Student: The binder covers a patch of strands and loops, rich in serine and threonine, on a Big-1 domain-containing protein from Enterobacteriaceae.

The target is: MEKTFHLQQIHCGRADQTHWHRNCRTARKVSLSADKTSVTADGTDSVTFSVKVTKDDAPVSGAAISWVTSGGVLSSESTLTGSAGGSTVKLTSEEAGEFTVTATVDGVGVTSEKITFAPAGA

The starting 66-residue minibinder is: LSMMIDQADRLGDMALASGEEDDINQIIDNMNMLQMMVQNSGDKKLMRKFNAMLKRFIAKLARVRS

The predicted pose of the binder on its target:
Amino acid sequence: MEKTFHLQQIHCGRADQTHWHRNCRTARKVSLSADKTSVTADGTDSVTFSVKVTKDDAPVSGAAISWVTSGGVLSSESTLTGSAGGSTVKLTSEEAGEFTVTATVDGVGVTSEKITFAPAGA
Amino acid sequence: LSMMIDQADRLGDMALASGEEDDINQIIDNMNMLQMMVQNSGDKKLMRKFNAMLKRFIAKLARVRS
Repeated sequence: MEKTFHLQQIHCGRADQTHWHRNCRTARKVSLSADKTSVTADGTDSVTFSVKVTKDDAPVSGAAISWVTSGGVLSSESTLTGSAGGSTVKLTSEEAGEFTVTATVDGVGVTSEKITFAPAGA
Repeated sequence: LSMMIDQADRLGDMALASGEEDDINQIIDNMNMLQMMVQNSGDKKLMRKFNAMLKRFIAKLARVRS
């Protein structure tokens, strides 16, 4: 079951009302999704997070994504989007808890919903 | 896969040195394909090796594009 936590993060500059919307059509759209919302904290069960970066519905290639988590271990701290505009990481943990993952592109962050890592044999 | 990571590292350095955007985009796509293969392998040692290589490449790319 796939869940989409944030559909988009629009980076439109706004100086005042006379400049509102001037650059809105050029803003990048960042989507973050996860394939699971609950897994076991055994260090091997993982959640795959996917990001998609588009501009005017066209994929953005070569964008650097910074990944940060509130807990657990990410498979990578930094990734690059490919020709499809996408990138993925995996999150695992040996510690039980509820963690979130933030993907940052051009200084704009998108944060996931809480991912539950249940204690093994709880 | 280990040799593929080594090759991608060398090709990435060459692409950045050349400065050709088409070469850089090609290596980025190759690295993303390799990333998926390594992630699916479940081999944590290979994943650490790939991440170190990618981190170096991203840092170098950011310096070139700055």

Tutor: Every structure and binding change we discuss is computed from modelled interfaces, not measured.

Student: What would you anticipate from Q39E in the binder?

Tutor: A large predicted improvement. On helix 2, glutamine hydrogen-bonds to target T88; glutamate instead bonds to target S75, still resting against K90, whose positive charge probably suits it. Binder N25 and Q35 gain hydrogen bonds to target S61 and the T88 backbone, respectively. This becomes the parent sequence, the base for further mutations.

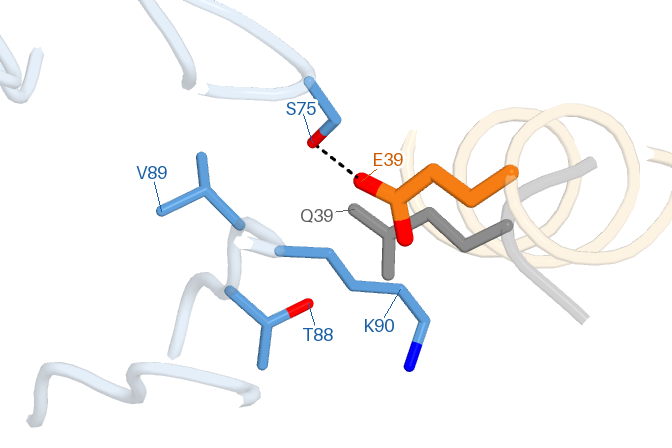
Q39E is shown with the old side chain gray, the new one orange, and target S75, T88 and K90 blue. The close-ups each come from a single predicted structure, whose polar contacts are dashed; only those that persist from model to model count as bonds in the text.

Student: If we swap in Q35M/N40S/N51Y/L61T, does the binder hold on differently?

Tutor: Yes, its predicted hold is far weaker, so the parent sequence stays. Binder M35 loses the hydrogen bond to target T88, Y51 loses those to target S75 and S76, and T61 leaves target L80. Any of these could contribute.

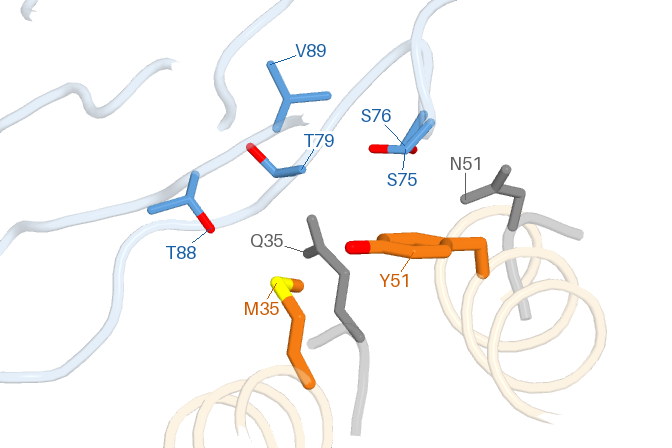
N51Y and Q35M appear with target S75, S76 and T88.

Student: Would E20R/I27S/N40D/L54R tighten or loosen the grip?

Tutor: Tighten it, in the model, and all four join the parent sequence. On helix 3, R54 keeps leucine's packing against target T79 and adds a hydrogen bond to S76. That plausibly helps, as the other positions make little or no contact, but it isn't isolated.

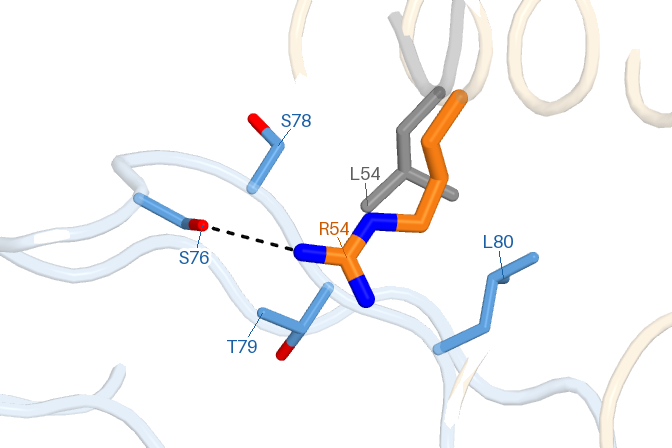
L54R appears with target S76, S78 and T79.

Student: Could I58L cost the binder some grip?

Tutor: Yes, the predicted grip loosens greatly, so I58 stays. This helix 3 isoleucine lies against target S78, T79 and L80, while leucine misses T79. Both are hydrophobic and equal in size, which suggests that branching matters.

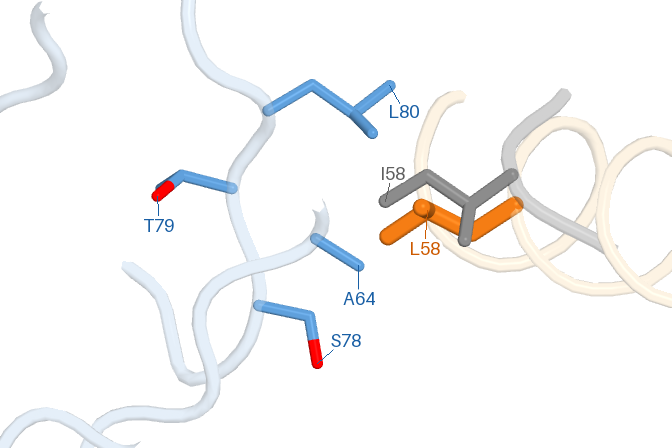
I58L appears with target S78, T79 and L80.

Student: What do you expect from E39Q/N51Y/I58S/R65L?

Tutor: A steep predicted decline. The variant alters binder residues that meet target S75, S76 and L80, but it has no reliable modelled placement, so its new contacts are unknown.

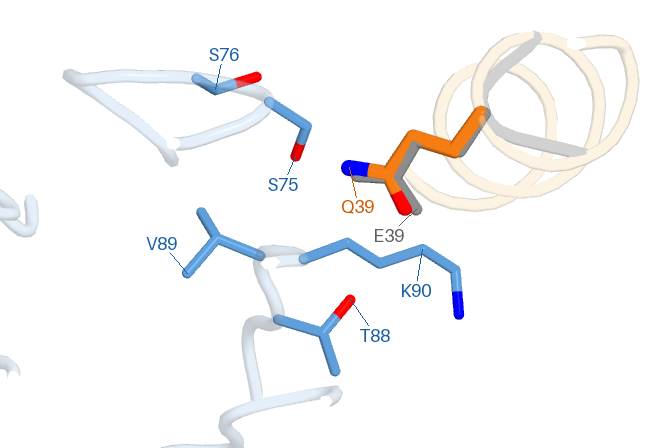
E39Q is overlaid on the parent's pose beside target S75, T88 and K90.

Student: Does E39K alone change the hold?

Tutor: Yes, the binder is predicted to lose much of it. No convincing pose emerges, though I suspect that lysine, replacing glutamate beside target K90, brings charge repulsion.

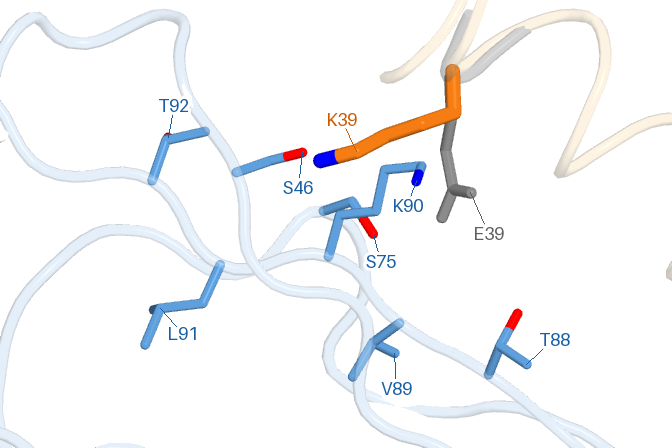
E39K is overlaid on the parent's pose near target S75 and K90.

Student: Would S2D/N25D/E39Q/L46A strengthen or weaken binding?

Tutor: Weaken it, by prediction. Binder positions 2 and 46 make no lasting contact, and D25 still bonds to target S61. Binder Q39 keeps the hydrogen bond to target S75 but loses the packing there and the charge near K90, a possible cause.

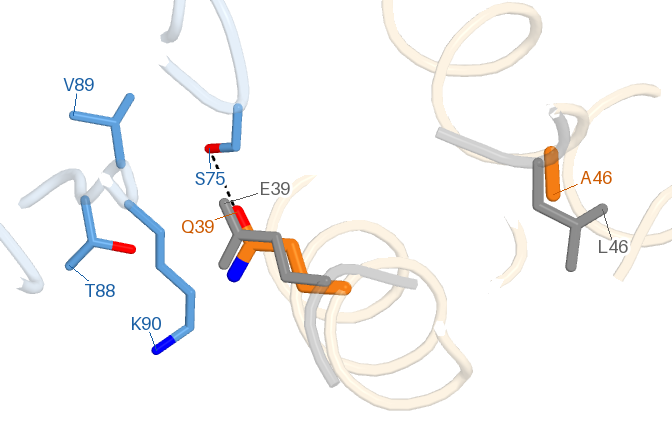
E39Q and L46A appear with target S75, T88 and K90.

Student: Could L11A/R20N/E39Q/R54I cost some grip?

Tutor: Yes, the modelled grip loosens sharply. Binder I54 loses the bond to target S76 and the packing on T79, while Q39 keeps its contacts without the charge. A new salt bridge from binder K55 to target E77 apparently cannot compensate.

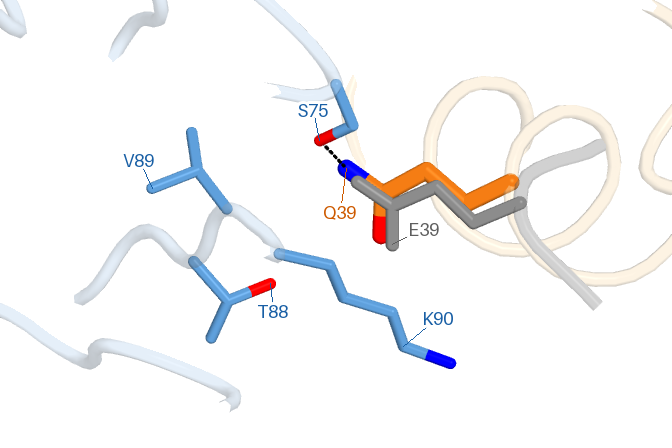
E39Q appears with target S75, V89 and K90.

Student: What would you anticipate from N25D by itself?

Tutor: Essentially no predicted change, so the parent sequence keeps N25. Either side chain hydrogen-bonds from helix 2 to target S61. This hints that N25D is not behind the earlier decline with E39Q.

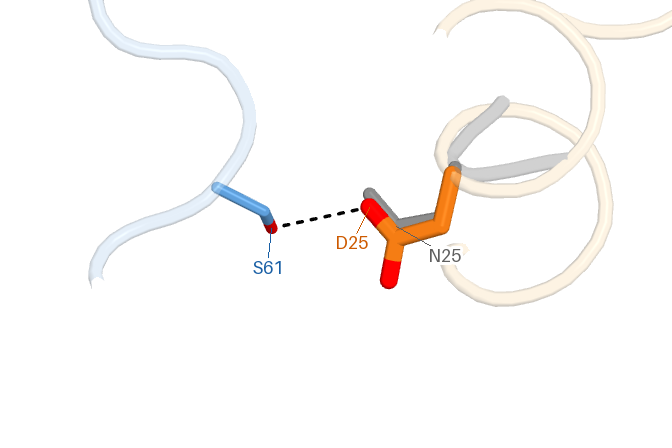
N25D appears with target S61.

Student: With I28W/D29S/E39V, does the binder hold on differently?

Tutor: Yes, far more weakly, the model suggests. The original helix 2 residues meet target L80, S83 and S75, respectively. The variant cannot be placed with confidence, so contacts don't reveal which mutation hurts.

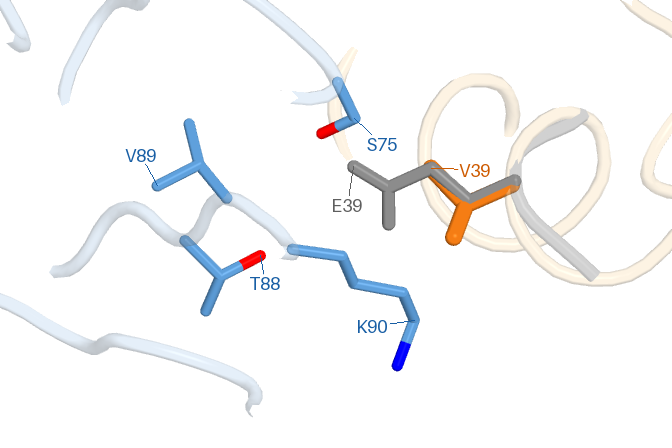
E39V is overlaid on the parent's pose beside target S75 and K90.

Student: Would D29T/D40Q/F57W tighten or loosen the grip?

Tutor: Loosen it considerably, in the prediction. Binder T29 loses aspartate's hydrogen bonds to target S83, and binder N25 lets go of target S61. Binder W57 still packs against target L80, so the lost polar contacts look the likelier cause.

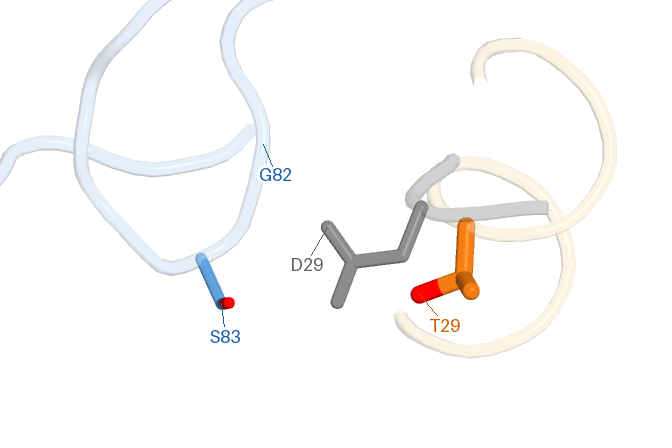
D29T appears with target G82 and S83.

Student: Could D22G/V38I/K45R cost the binder some grip?

Tutor: No, the predicted grip tightens, and this becomes the parent sequence. These positions on helices 2 and 3 make no consistent target contact before or after, so their contacts don't explain the gain.

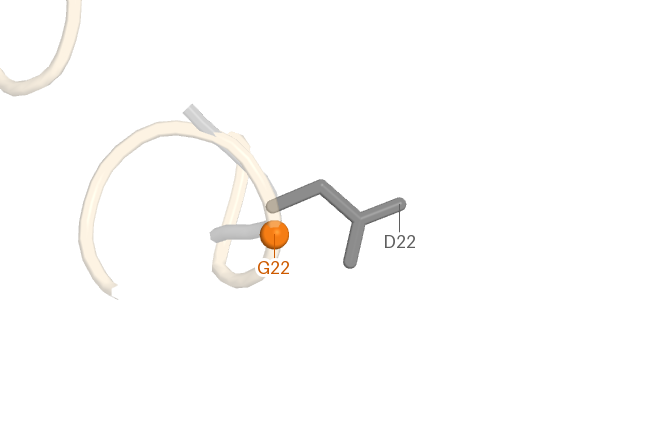
D22G is shown with no target residue near enough to draw.

Student: What outcome would you expect from A17D/D29E/R54V/R56K?

Tutor: A large computed decline. Binder E29 preserves the bonds to target S83, but V54 only grazes target S78, whereas arginine bonds to S76 and the S78 backbone and lies against T79. That may be the cost, though binder N25 also loses target S61.

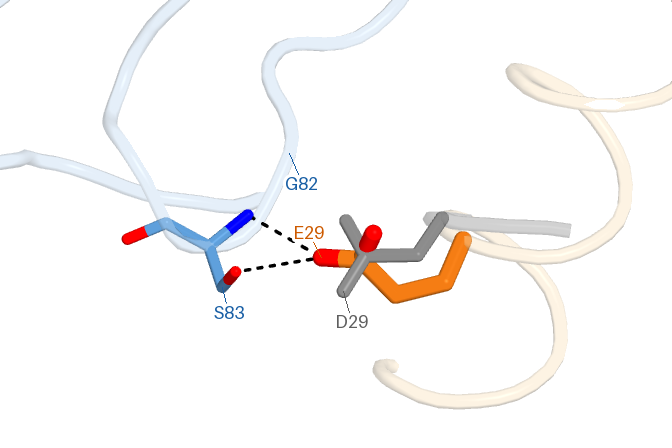
D29E appears with target G82 and S83.

Student: Does swapping in N25E/E39Q/R54V/A59D alter the hold?

Tutor: Yes, the predicted hold drops markedly. Binder E25 keeps the bond to target S61 and adds packing, but V54 again lacks arginine's hydrogen bonds and Q39 lacks the charge near target K90. Both losses may matter.

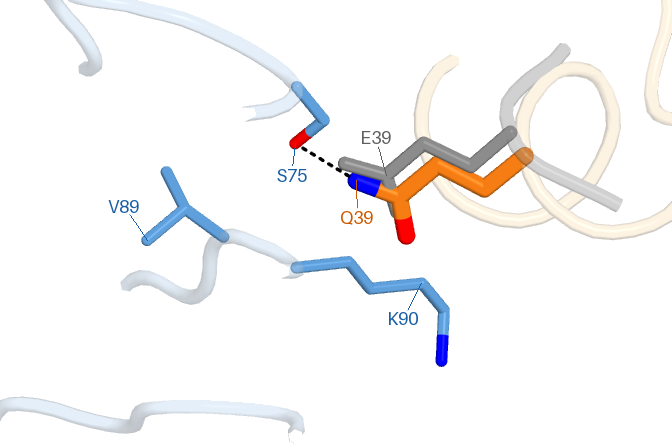
E39Q appears with target S75, V89 and K90.

Student: Would N25D/N51H/I58N strengthen or weaken binding?

Tutor: Weaken it greatly, as modelled, despite a new salt bridge from binder D40 to target K90. Binder H51 loses the bonds to target S75 and S76, and polar N58 retains packing only on target L80. Helix 3 seems to fit less well.

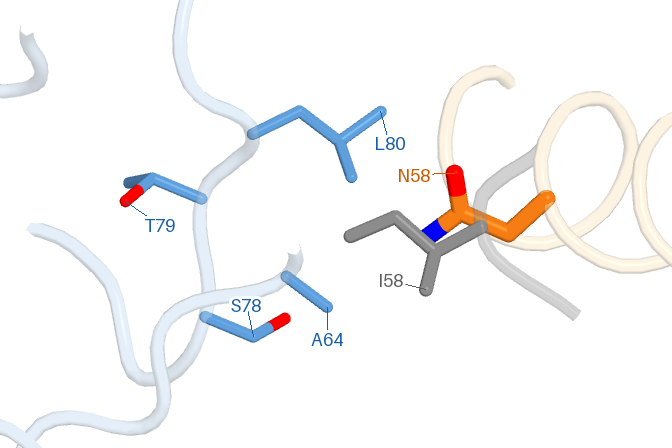
I58N appears with target S78, T79 and L80.

Student: Could D29L/I58L/L61F/R65K cost some grip?

Tutor: Yes, a great deal is predicted to go, and no dependable pose remains. I58L is already unfavorable alone. The variant also replaces binder D29 and R65, which hydrogen-bond to target S83 and the G62 backbone, respectively.

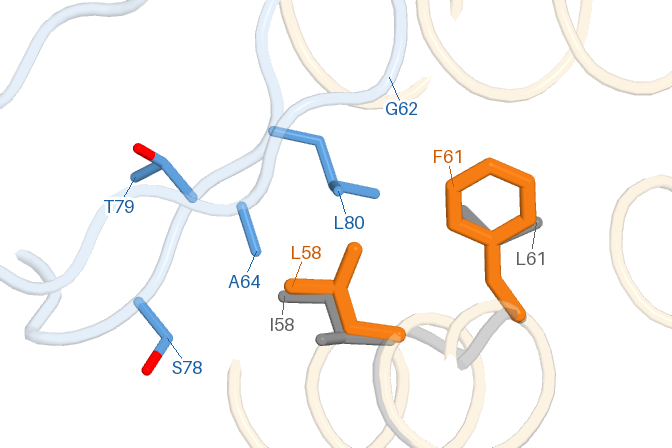
I58L and L61F are overlaid on the parent's pose near target G62, T79 and L80.

Student: What would you anticipate from R20E/G22D/E39Q/R54L?

Tutor: A large predicted decline. These mutations restore starting residues: binder L54 keeps only the packing on target T79, and Q39 turns from target S75 to the T88 backbone, which binder Q35 releases. Losing the serine bonds probably contributes.

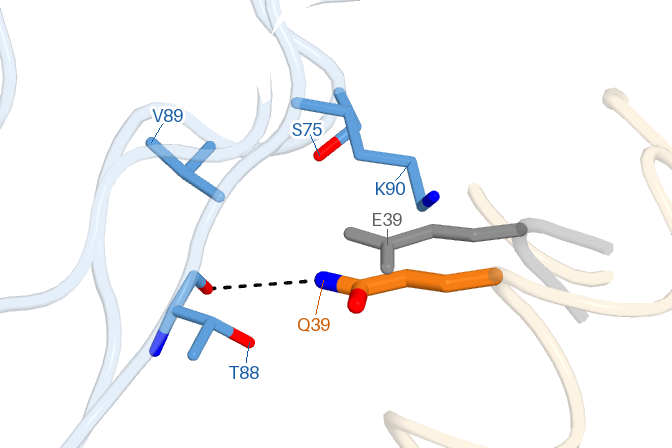
E39Q appears with target S75, T88 and K90.

Student: Which design comes out best overall?

Tutor: The one carrying E20R/D22G/I27S/V38I/Q39E/N40D/K45R/L54R, predicted to bind far better than the start, with a confidently modelled interface.

Its sequence is: LSMMIDQADRLGDMALASGREGDINQSIDNMNMLQMMIEDSGDKRLMRKFNAMRKRFIAKLARVRS

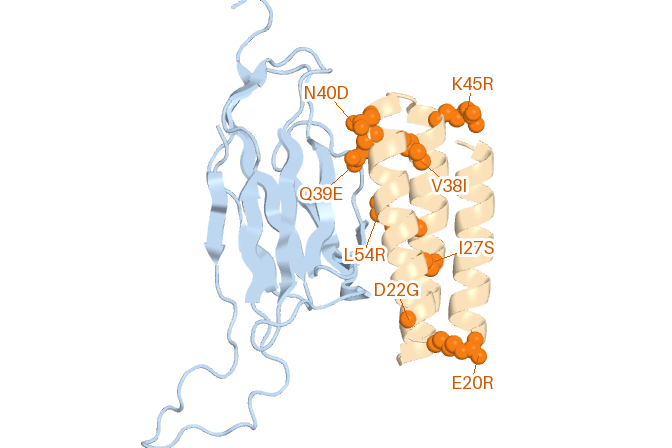
The final complex shows the target in pale blue and the binder in pale orange, with side chains changed from the start as orange spheres.

Student: So what does this target want from a binder?

Tutor: The predictions favor hydrophobic packing around target L80, supplied by binder I28, F57 and I58, with polar partners for the surrounding serines and backbone. Single mutations give the clearest support to isoleucine at binder position 58 and glutamate at 39, beside target S75 and K90.

Combined mutations also suggest keeping binder R54 to reach target S76 and S78, binder N51 for target S75 and S76, and binder D29 for target S83. Binder N32, Q35 and R65 add hydrogen bonds to the target's backbone, and position 25 accepts asparagine or aspartate.

The predictions argue against lysine or glutamine at 39 and even a conservative leucine at 58. Less certainly, they disfavor aromatic rings at 51 and purely hydrophobic side chains at 54, which give up hydrogen bonds to the target's serines.